# Mutations in a minibinder against a sigma-70 region 4 protein

The target is an RNA polymerase sigma-70 region 4 domain-containing protein from Bacillota.

Target sequence: MKPEWKELRRKPSVEDLRKRLNRLNKIHQEHESLMRTMLELTHEKVENTLYGKDHLEEKDLESSLVFVERQREALASQYKLELKRLYRFLETVKEPEVKLIMTLRYAHFLSFEEIAEVIGMGVEKVANLHEAFILER

Starting binder sequence: MTLRALISKQRALELLVAAFSDSKRIRSQGEVVISLLKLAIKIYDGGPKGGSEKFEEVMEDILKKLKKFDKAIAEEFDDEDDDED

Backbone model:
């Protein structure tokens, strides 16, 4: 018996939402890694300029910076597709507090502790609202 | 909220804004939030003033502007129904 193949065209299931949220988290982690690499390469470039380093190494650093920036732009394009799905889902959430919690958590990557601090709510209540909403779906 | 966390949120918001490079409205609103985050980081970096009245006022303004930014993104996607299907 395979009832899980039911049509999912425009209204994602809980499992589809979880997959999309995992992809968003992965994209965020990849972005953080690319930003770290850009900072390291920029630091090396500044050192080369200040201390008279080999120009051949500077050309390699420039090529690496261009490549990393291209990867960041490609990542941004992938991110927009996942964001469209996320914001379309968020528009279906009627409860304003839940909508805000989900938006801060998944679009802006705040932890439950950070969300609690920002909106003036207890962290246990934030976590409970999040879990209750996920389980209802 | 720590200084490292604020910087991480700024970087994440820069990626989010980059995803909408073709919309001046969304970029403008996102850049307002980024500017406020940079101000909050500057205030926080002033040492034990984290949690000061000035910092809290900036964080409240960030939340207000972020809600407006999120609404603009949602509106941008409203008139496109079926890319995902």
């Amino acid at each position: 018996m395979k009832p899980e193949w039911k049509e999912l065209r425009r209204k994602p299931s809980v499992e589809d939402l979880r997959k999309r949220l995992n992809r968003l988290n992965k994209i965020h982690q990849e972005h953080e890694s690319l930003m770290r690499t850009m900072l390291e390469l920029t630091h090396e470039k500044v050192e080369n300029t200040l201390y008279g380093k080999d120009h051949l190494e500077e050309k390699d650093l420039e090529s690496s910076l261009v490549f990393v920036e291209r990867q960041r732009e490609a990542l941004a394009s992938q991110y927009k597709l996942e964001l469209k799905r996320l914001y379309r889902f968020l528009e279906t959430v009627k409860e304003p507090e839940v909508k805000l919690i989900m938006t801060l958590r998944y679009a802006h990557f705040l932890s439950f502790e950070e969300i609690a601090e920002v909106i003036g709510m207890g962290v246990e209540k934030v976590a409970n609202l999040h879990e209750a909403f996920i389980l209802e779906r | 909220m720590t200084l490292r966390a604020l910087i991480s949120k700024q970087r994440a918001l820069e990626l989010l804004v980059a995803a909408f490079s073709d919309s001046k409205r969304i970029r403008s609103q996102g850049e307002v939030v980024i500017s406020l985050l940079k101000l909050a980081i500057k205030i926080y970096d002033g040492g034990p003033k984290g949690g000061s009245e000035k910092f809290e006022e900036v964080m409240e303004d960030i939340l207000k502007k972020l809600k407006k930014f999120d609404k603009a993104i949602a509106e941008e996607f409203d008139d496109e129904d079926d890319d995902e299907d």

Every structure described here, and every gain, loss or tie in binding, is computed rather than measured.

1. In this binder, mutating A to F at position 12 and A to L at position 74 is predicted to reduce binding sharply. Originally, A12 in helix 1 rests against target H28 and F109, and A74 in helix 3 against target E91. The binder shifts, neither larger side chain finds a steady partner, and binder L15 leaves target H31 and Y79. The starting design remains the current lead.

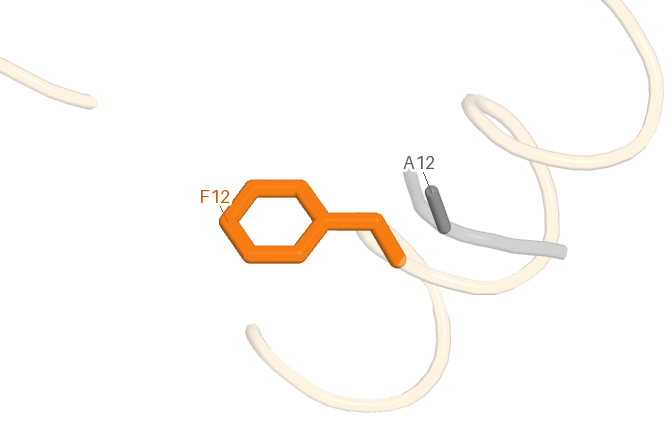
Position 12, with the old A (gray) laid onto the pose of the new F (orange); no target residue (blue in the close-ups) is near enough to draw. Here and below, any dashes link polar atoms that lie close in one sampled model; the text goes by what most predictions agree on, which may be fewer bonds.

2. In the modelled complex, the variant with only A to F at position 12 binds far less favorably than the current lead. Again the binder shifts, and its L15, L16 and A19 lose contact with target Y79, L83 and K80, respectively. The ring probably cannot take alanine's place without disturbing helix 1.

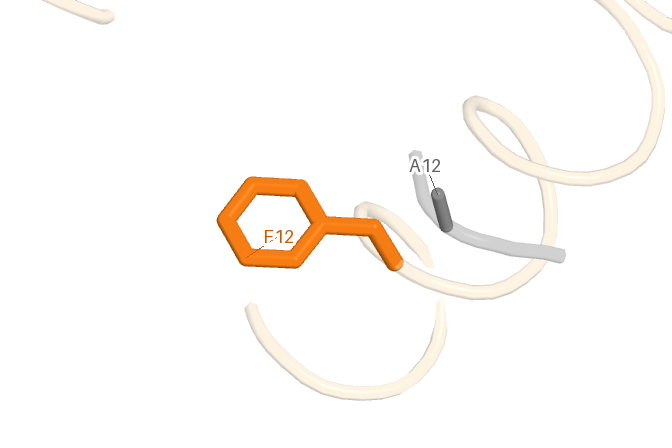
A to F at position 12, with the old binder laid onto the new pose and no target residue close enough to show.

3. The design with K to R at position 9 and E to A at position 84 is expected to bind much less tightly than the current lead. Binder K9, in helix 1, lies against target L110 and forms a salt bridge with target E114; arginine keeps only the packing. Binder position 84 has no steady contact either way, but the bridge from binder E80 to target K84 disappears.

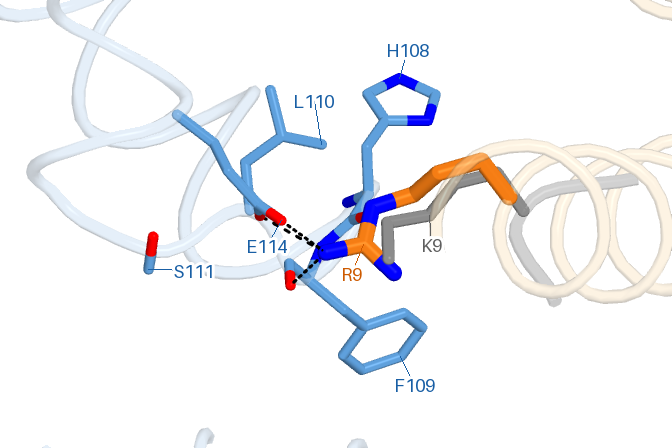
K to R at position 9, beside target H108, F109, L110, S111 and E114.

4. By itself, K to R at position 9 greatly reduces predicted binding. This time arginine keeps both the L110 packing and the E114 bridge, and adds a hydrogen bond to the backbone of target H108. These contacts do not explain the loss, but they show that a broken bridge cannot account for both arginine results.

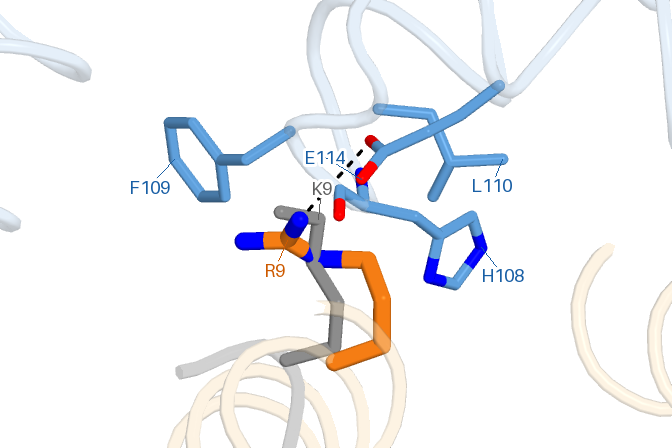
K to R at position 9, with target H108, F109, L110 and E114.

5. In the model, the variant with L to F at position 16 and D to E at position 85 binds about as favorably as the current lead. Phenylalanine, in helix 1, retains leucine's contacts with target Y79 and L83 and also reaches Y87 and H108, while binder D70 stops packing against H108. Position 85, at the binder's tail, has no steady partner before or after. The site seems to accept a larger hydrophobic group, but neither mutation is kept.

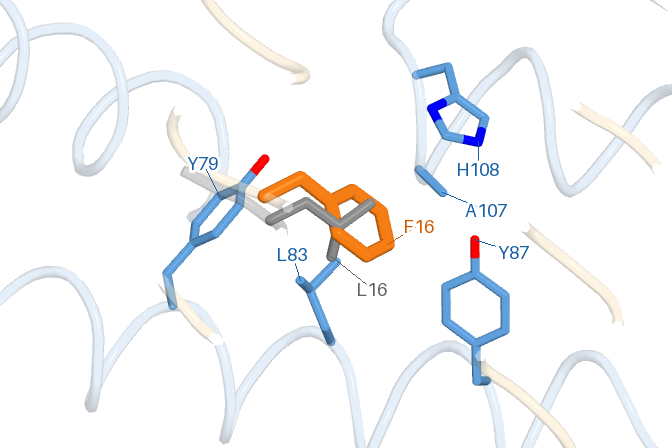
L to F at position 16, among target Y79, L83, Y87, A107 and H108.

6. Taken alone, A to L at position 74 is predicted to make binding much weaker than in the current lead. Leucine still touches target E91 and extends to Y87, and binder E80 gains a salt bridge with target K80. Nothing in these added contacts accounts for the decline.

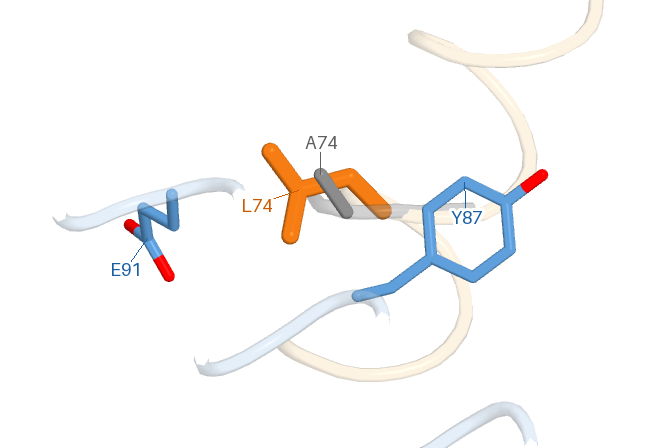
A to L at position 74, next to target Y87 and E91.

7. Mutating L to V at position 16 causes a large drop in computed binding. Valine still meets target Y79 but no longer reaches L83, and binder A74 loses target E91. Since leucine and phenylalanine both span Y79 and L83, the likely inference is that valine is too short for this hydrophobic patch.

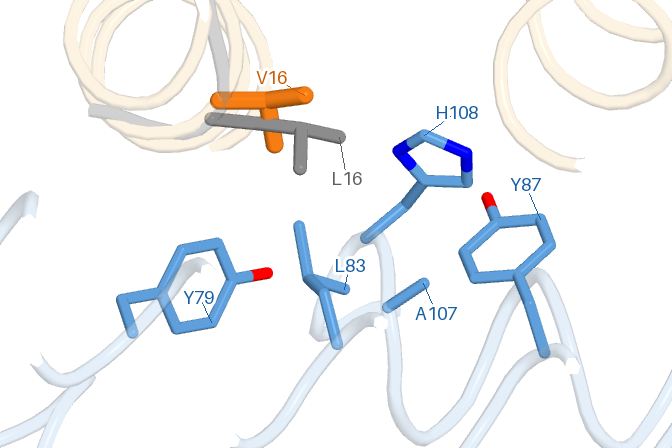
L to V at position 16, with target Y79, L83, Y87, A107 and H108.

8. In the predicted complex, the variant with D to S at position 70 binds less favorably than the current lead. Binder D70, in helix 3, hydrogen-bonds to target Y87 and H108 and packs against both and T103. Serine holds none of these, and the binder takes a different pose. A short hydroxyl side chain apparently cannot replace a carboxylate that engages both rings.

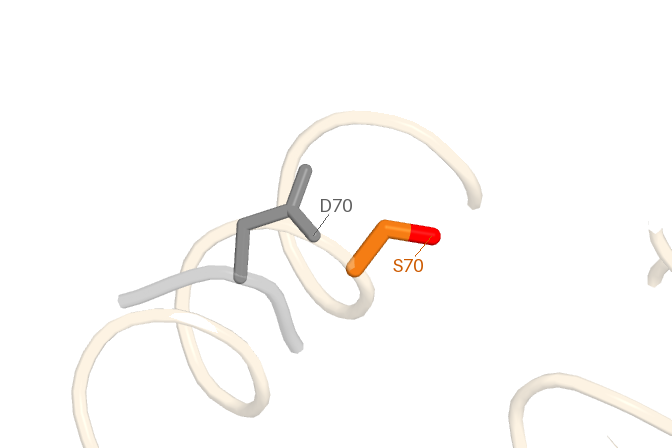
D to S at position 70, with the old binder placed on the new pose and no target residue within drawing distance.

9. The design with A to Y at position 19 may well bind less tightly than the current lead, according to the prediction. Alanine, in helix 1, sits against target K80. Tyrosine has no lasting contact, and the binder settles elsewhere, which suggests that a broad, rigid ring fits poorly here.

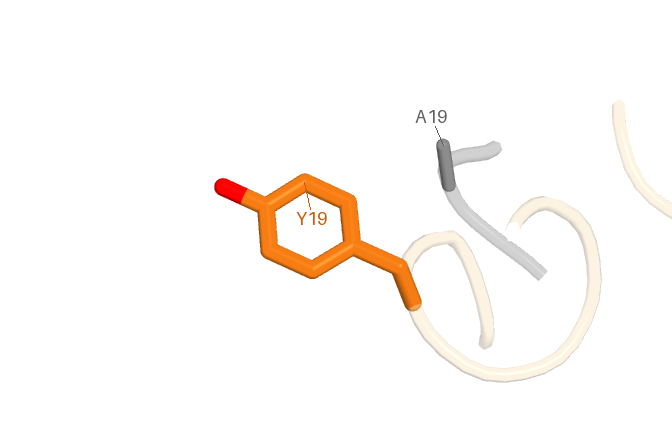
A to Y at position 19, with the old binder overlaid on the new pose; no target residue is near enough to appear.

10. Together, R to K at position 11 and K to H at position 67 are predicted to reduce binding severely. In the current lead, binder R11 in helix 1 pairs with target E32, and K67 in helix 3 lies against target L100. Both replacements are shorter, but the variant cannot be placed reliably, so the cause is unresolved.

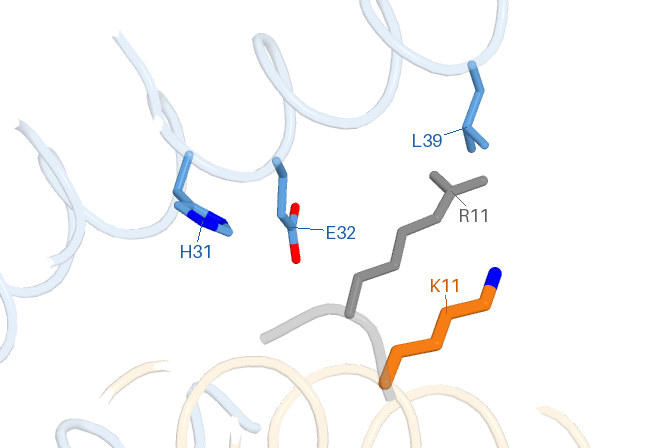
R to K at position 11, near target H31, E32 and L39.

11. As modelled, the variant with D to E at position 22 and F to W at position 69 binds far less favorably than the current lead. Binder D22, in a loop, originally bridges to target K80, and F69 in helix 3 leans on target H108. Although the mutations preserve charge and aromatic character, no dependable arrangement emerges, and their effects cannot be separated.

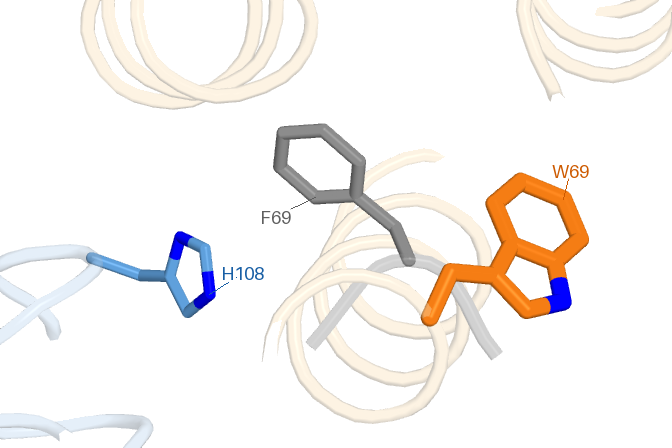
F to W at position 69, with the variant laid onto the earlier pose beside target H108.

12. The variant with D to A at position 83 is expected to bind about as tightly as the current lead. Neither residue, late in helix 3, steadily touches the target, so this charge appears dispensable. Elsewhere, binder K9 gains a hydrogen bond to the backbone of target F109, and binder L63 reaches target I119. The starting design is still the lead.

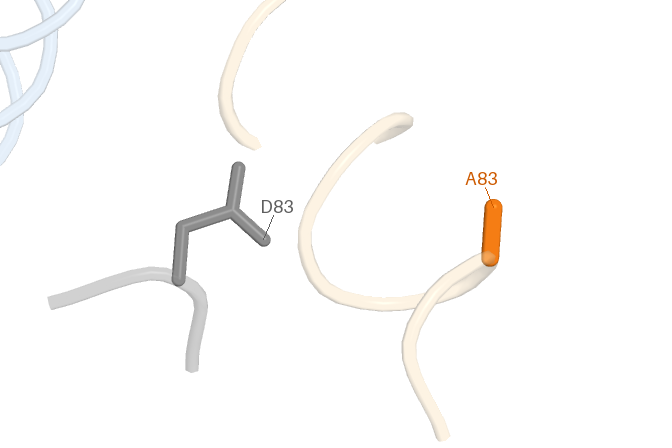
D to A at position 83, with the old binder set on the new pose and no target residue close enough to draw.

13. In this binder, A to Q at position 19 with A to L at position 74 boosts predicted binding. Glutamine keeps alanine's contact with target K80, adds Y79, and makes a hydrogen bond to K80 involving the backbone. Leucine touches target Y87 and E91, and binder E80 replaces D22 in bridging to K80. Flexible glutamine may fit where tyrosine does not. Leucine alone fares badly in design 6 and glutamine is untested alone, so the gain belongs to the pair. Both are carried forward as the current lead.

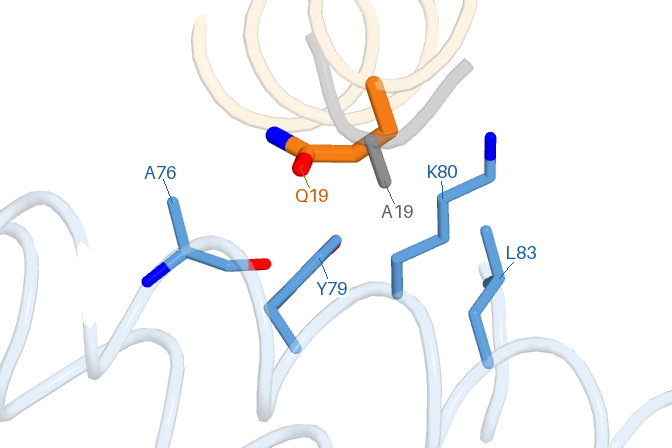
A to Q at position 19, with target A76, Y79, K80 and L83.

14. In the modelled complex, the variant with L to F at position 15 binds more favorably than the current lead. Leucine, in helix 1, touches target H31 and Y79; phenylalanine keeps these and adds H28 and A76, although binder F77 loses target K80. The broader ring plausibly fills this aromatic-lined site more completely. The mutation is kept, and this design becomes the current lead.

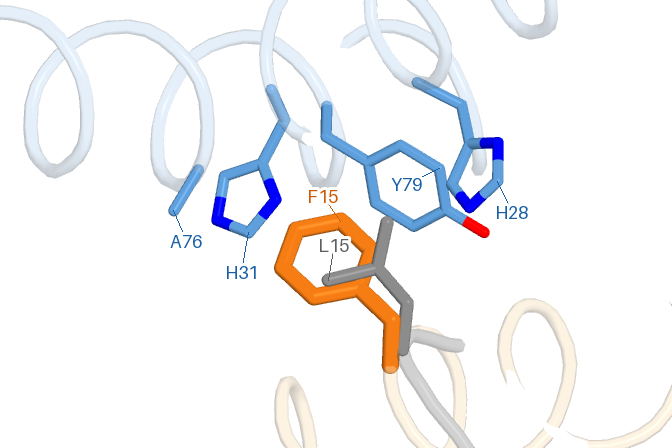
L to F at position 15, among target H28, H31, A76 and Y79.

15. On its own, L to Q at position 66 is predicted to leave binding much weaker than in the current lead. This helix 3 position trades packing against target H108 for a hydrogen bond to it. The binder's N-terminal contacts also rearrange, and its K9 loses the bridge to target E114. Nonpolar contact seems worth more here than an added polar bond.

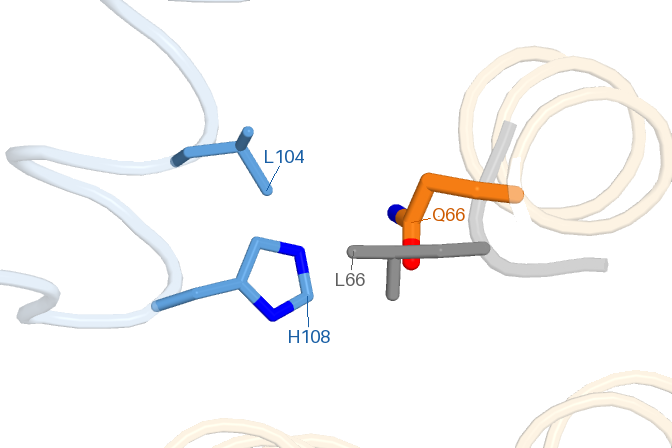
L to Q at position 66, beside target L104 and H108.

16. Combining L to V at position 16 with I to F at position 73 sharply reduces predicted binding. In the current lead, binder L16 covers target Y79 and L83, and I73 in helix 3 touches target Y87. The variant has no trustworthy placement. Valine is already unfavorable in design 7, so the effect of F73 remains unknown.

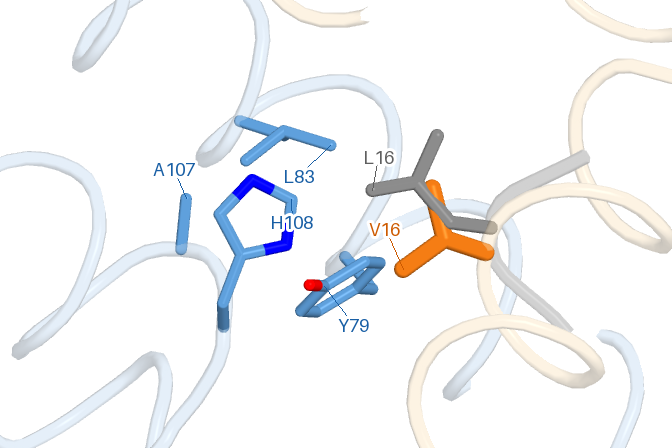
L to V at position 16, with target Y79, L83, A107 and H108.

17. In the prediction, the variant with A to F at position 12 and L to Q at position 66 binds far less favorably than the current lead. The original residues touch target F109 and H108, respectively, but the new complex is too uncertain to assign contacts. Each mutation is unfavorable separately, and combining them brings no rescue.

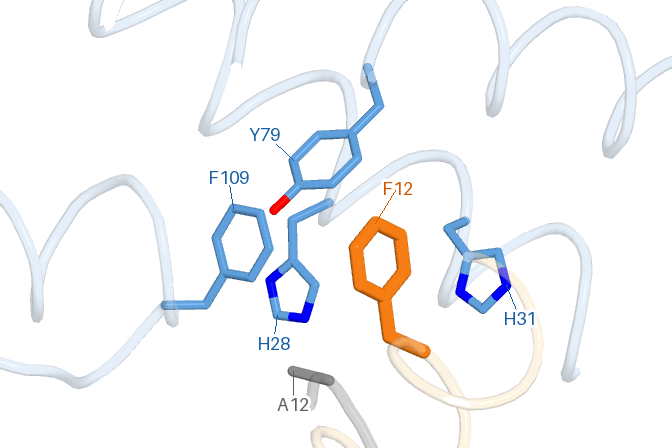
A to F at position 12, near target H28, H31, Y79 and F109.

18. The design with R to S at position 11 and A to F at position 12 is expected to bind much less tightly than the current lead. Binder R11 has no steady partner in this lead, and serine only grazes target H31 and M35. Phenylalanine now reaches target H28, H31 and Y79 as well as F109, but binder L16 loses target L83, and Q19 stops packing against Y79 and K80. As in design 2, the ring seems to displace its helix 1 neighbors.

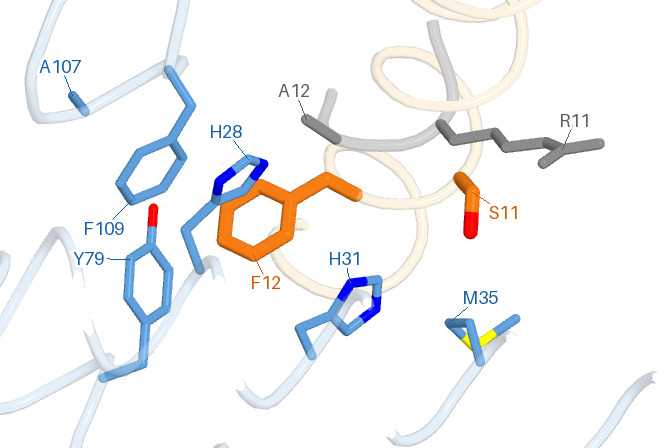
A to F at position 12 and R to S at position 11, with target H28, H31, M35, Y79, A107 and F109.

19. Mutating D to Y at position 70 is predicted to reduce binding greatly. Aspartate's hydrogen bonds to target Y87 and H108 vanish, tyrosine finds no steady partner, and the binder adopts another pose. With both a smaller and a larger hydroxyl-bearing residue doing worse, the carboxylate's charge and geometry probably matter.

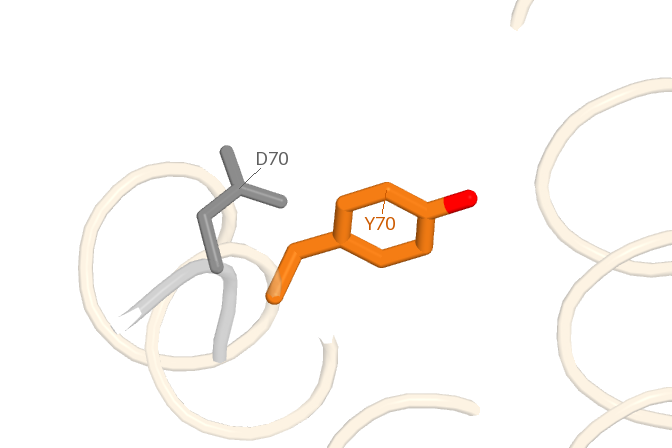
D to Y at position 70, with the old binder superposed on the new pose and no target residue near enough to show.

Design 14 is the best overall, with a confidently modelled interface and better predicted binding than the start. It carries L to F at position 15, A to Q at position 19 and A to L at position 74.

Final binder sequence: MTLRALISKQRALEFLVAQFSDSKRIRSQGEVVISLLKLAIKIYDGGPKGGSEKFEEVMEDILKKLKKFDKAILEEFDDEDDDED

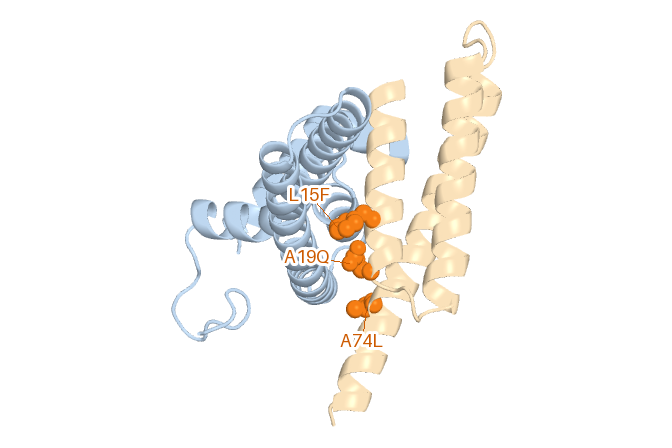
The whole final complex, with the target pale blue, the binder pale orange and the side chains that differ from the start as orange spheres.

Against this target, the predictions favor a helix 1 with carefully matched side-chain sizes. They prefer an aromatic ring at binder position 15, among target H28, H31, A76 and Y79, and a hydrophobic residue at 16 long enough to reach target L83. Position 12 is better left as alanine beside target F109, and position 9 as lysine by target L110 and E114. Glutamine at 19, against target Y79 and K80, is favored together with leucine at 74.

On helix 3, the predictions favor aspartate at 70 to hydrogen-bond with target Y87 and H108, and nonpolar leucine at 66 against H108. Binder F20, L63, F69, I73 and F77 supply further packing, while D78, E80 and D81 pair with the basic patch of target K80, K84 and R88, though none of these is tested alone. The changes to avoid are phenylalanine at 12, arginine at 9, valine at 16, tyrosine at 19, glutamine at 66, serine or tyrosine at 70, and leucine at 74 on its own. Added contacts are no guarantee of better predicted binding, especially when they cost neighboring residues theirs.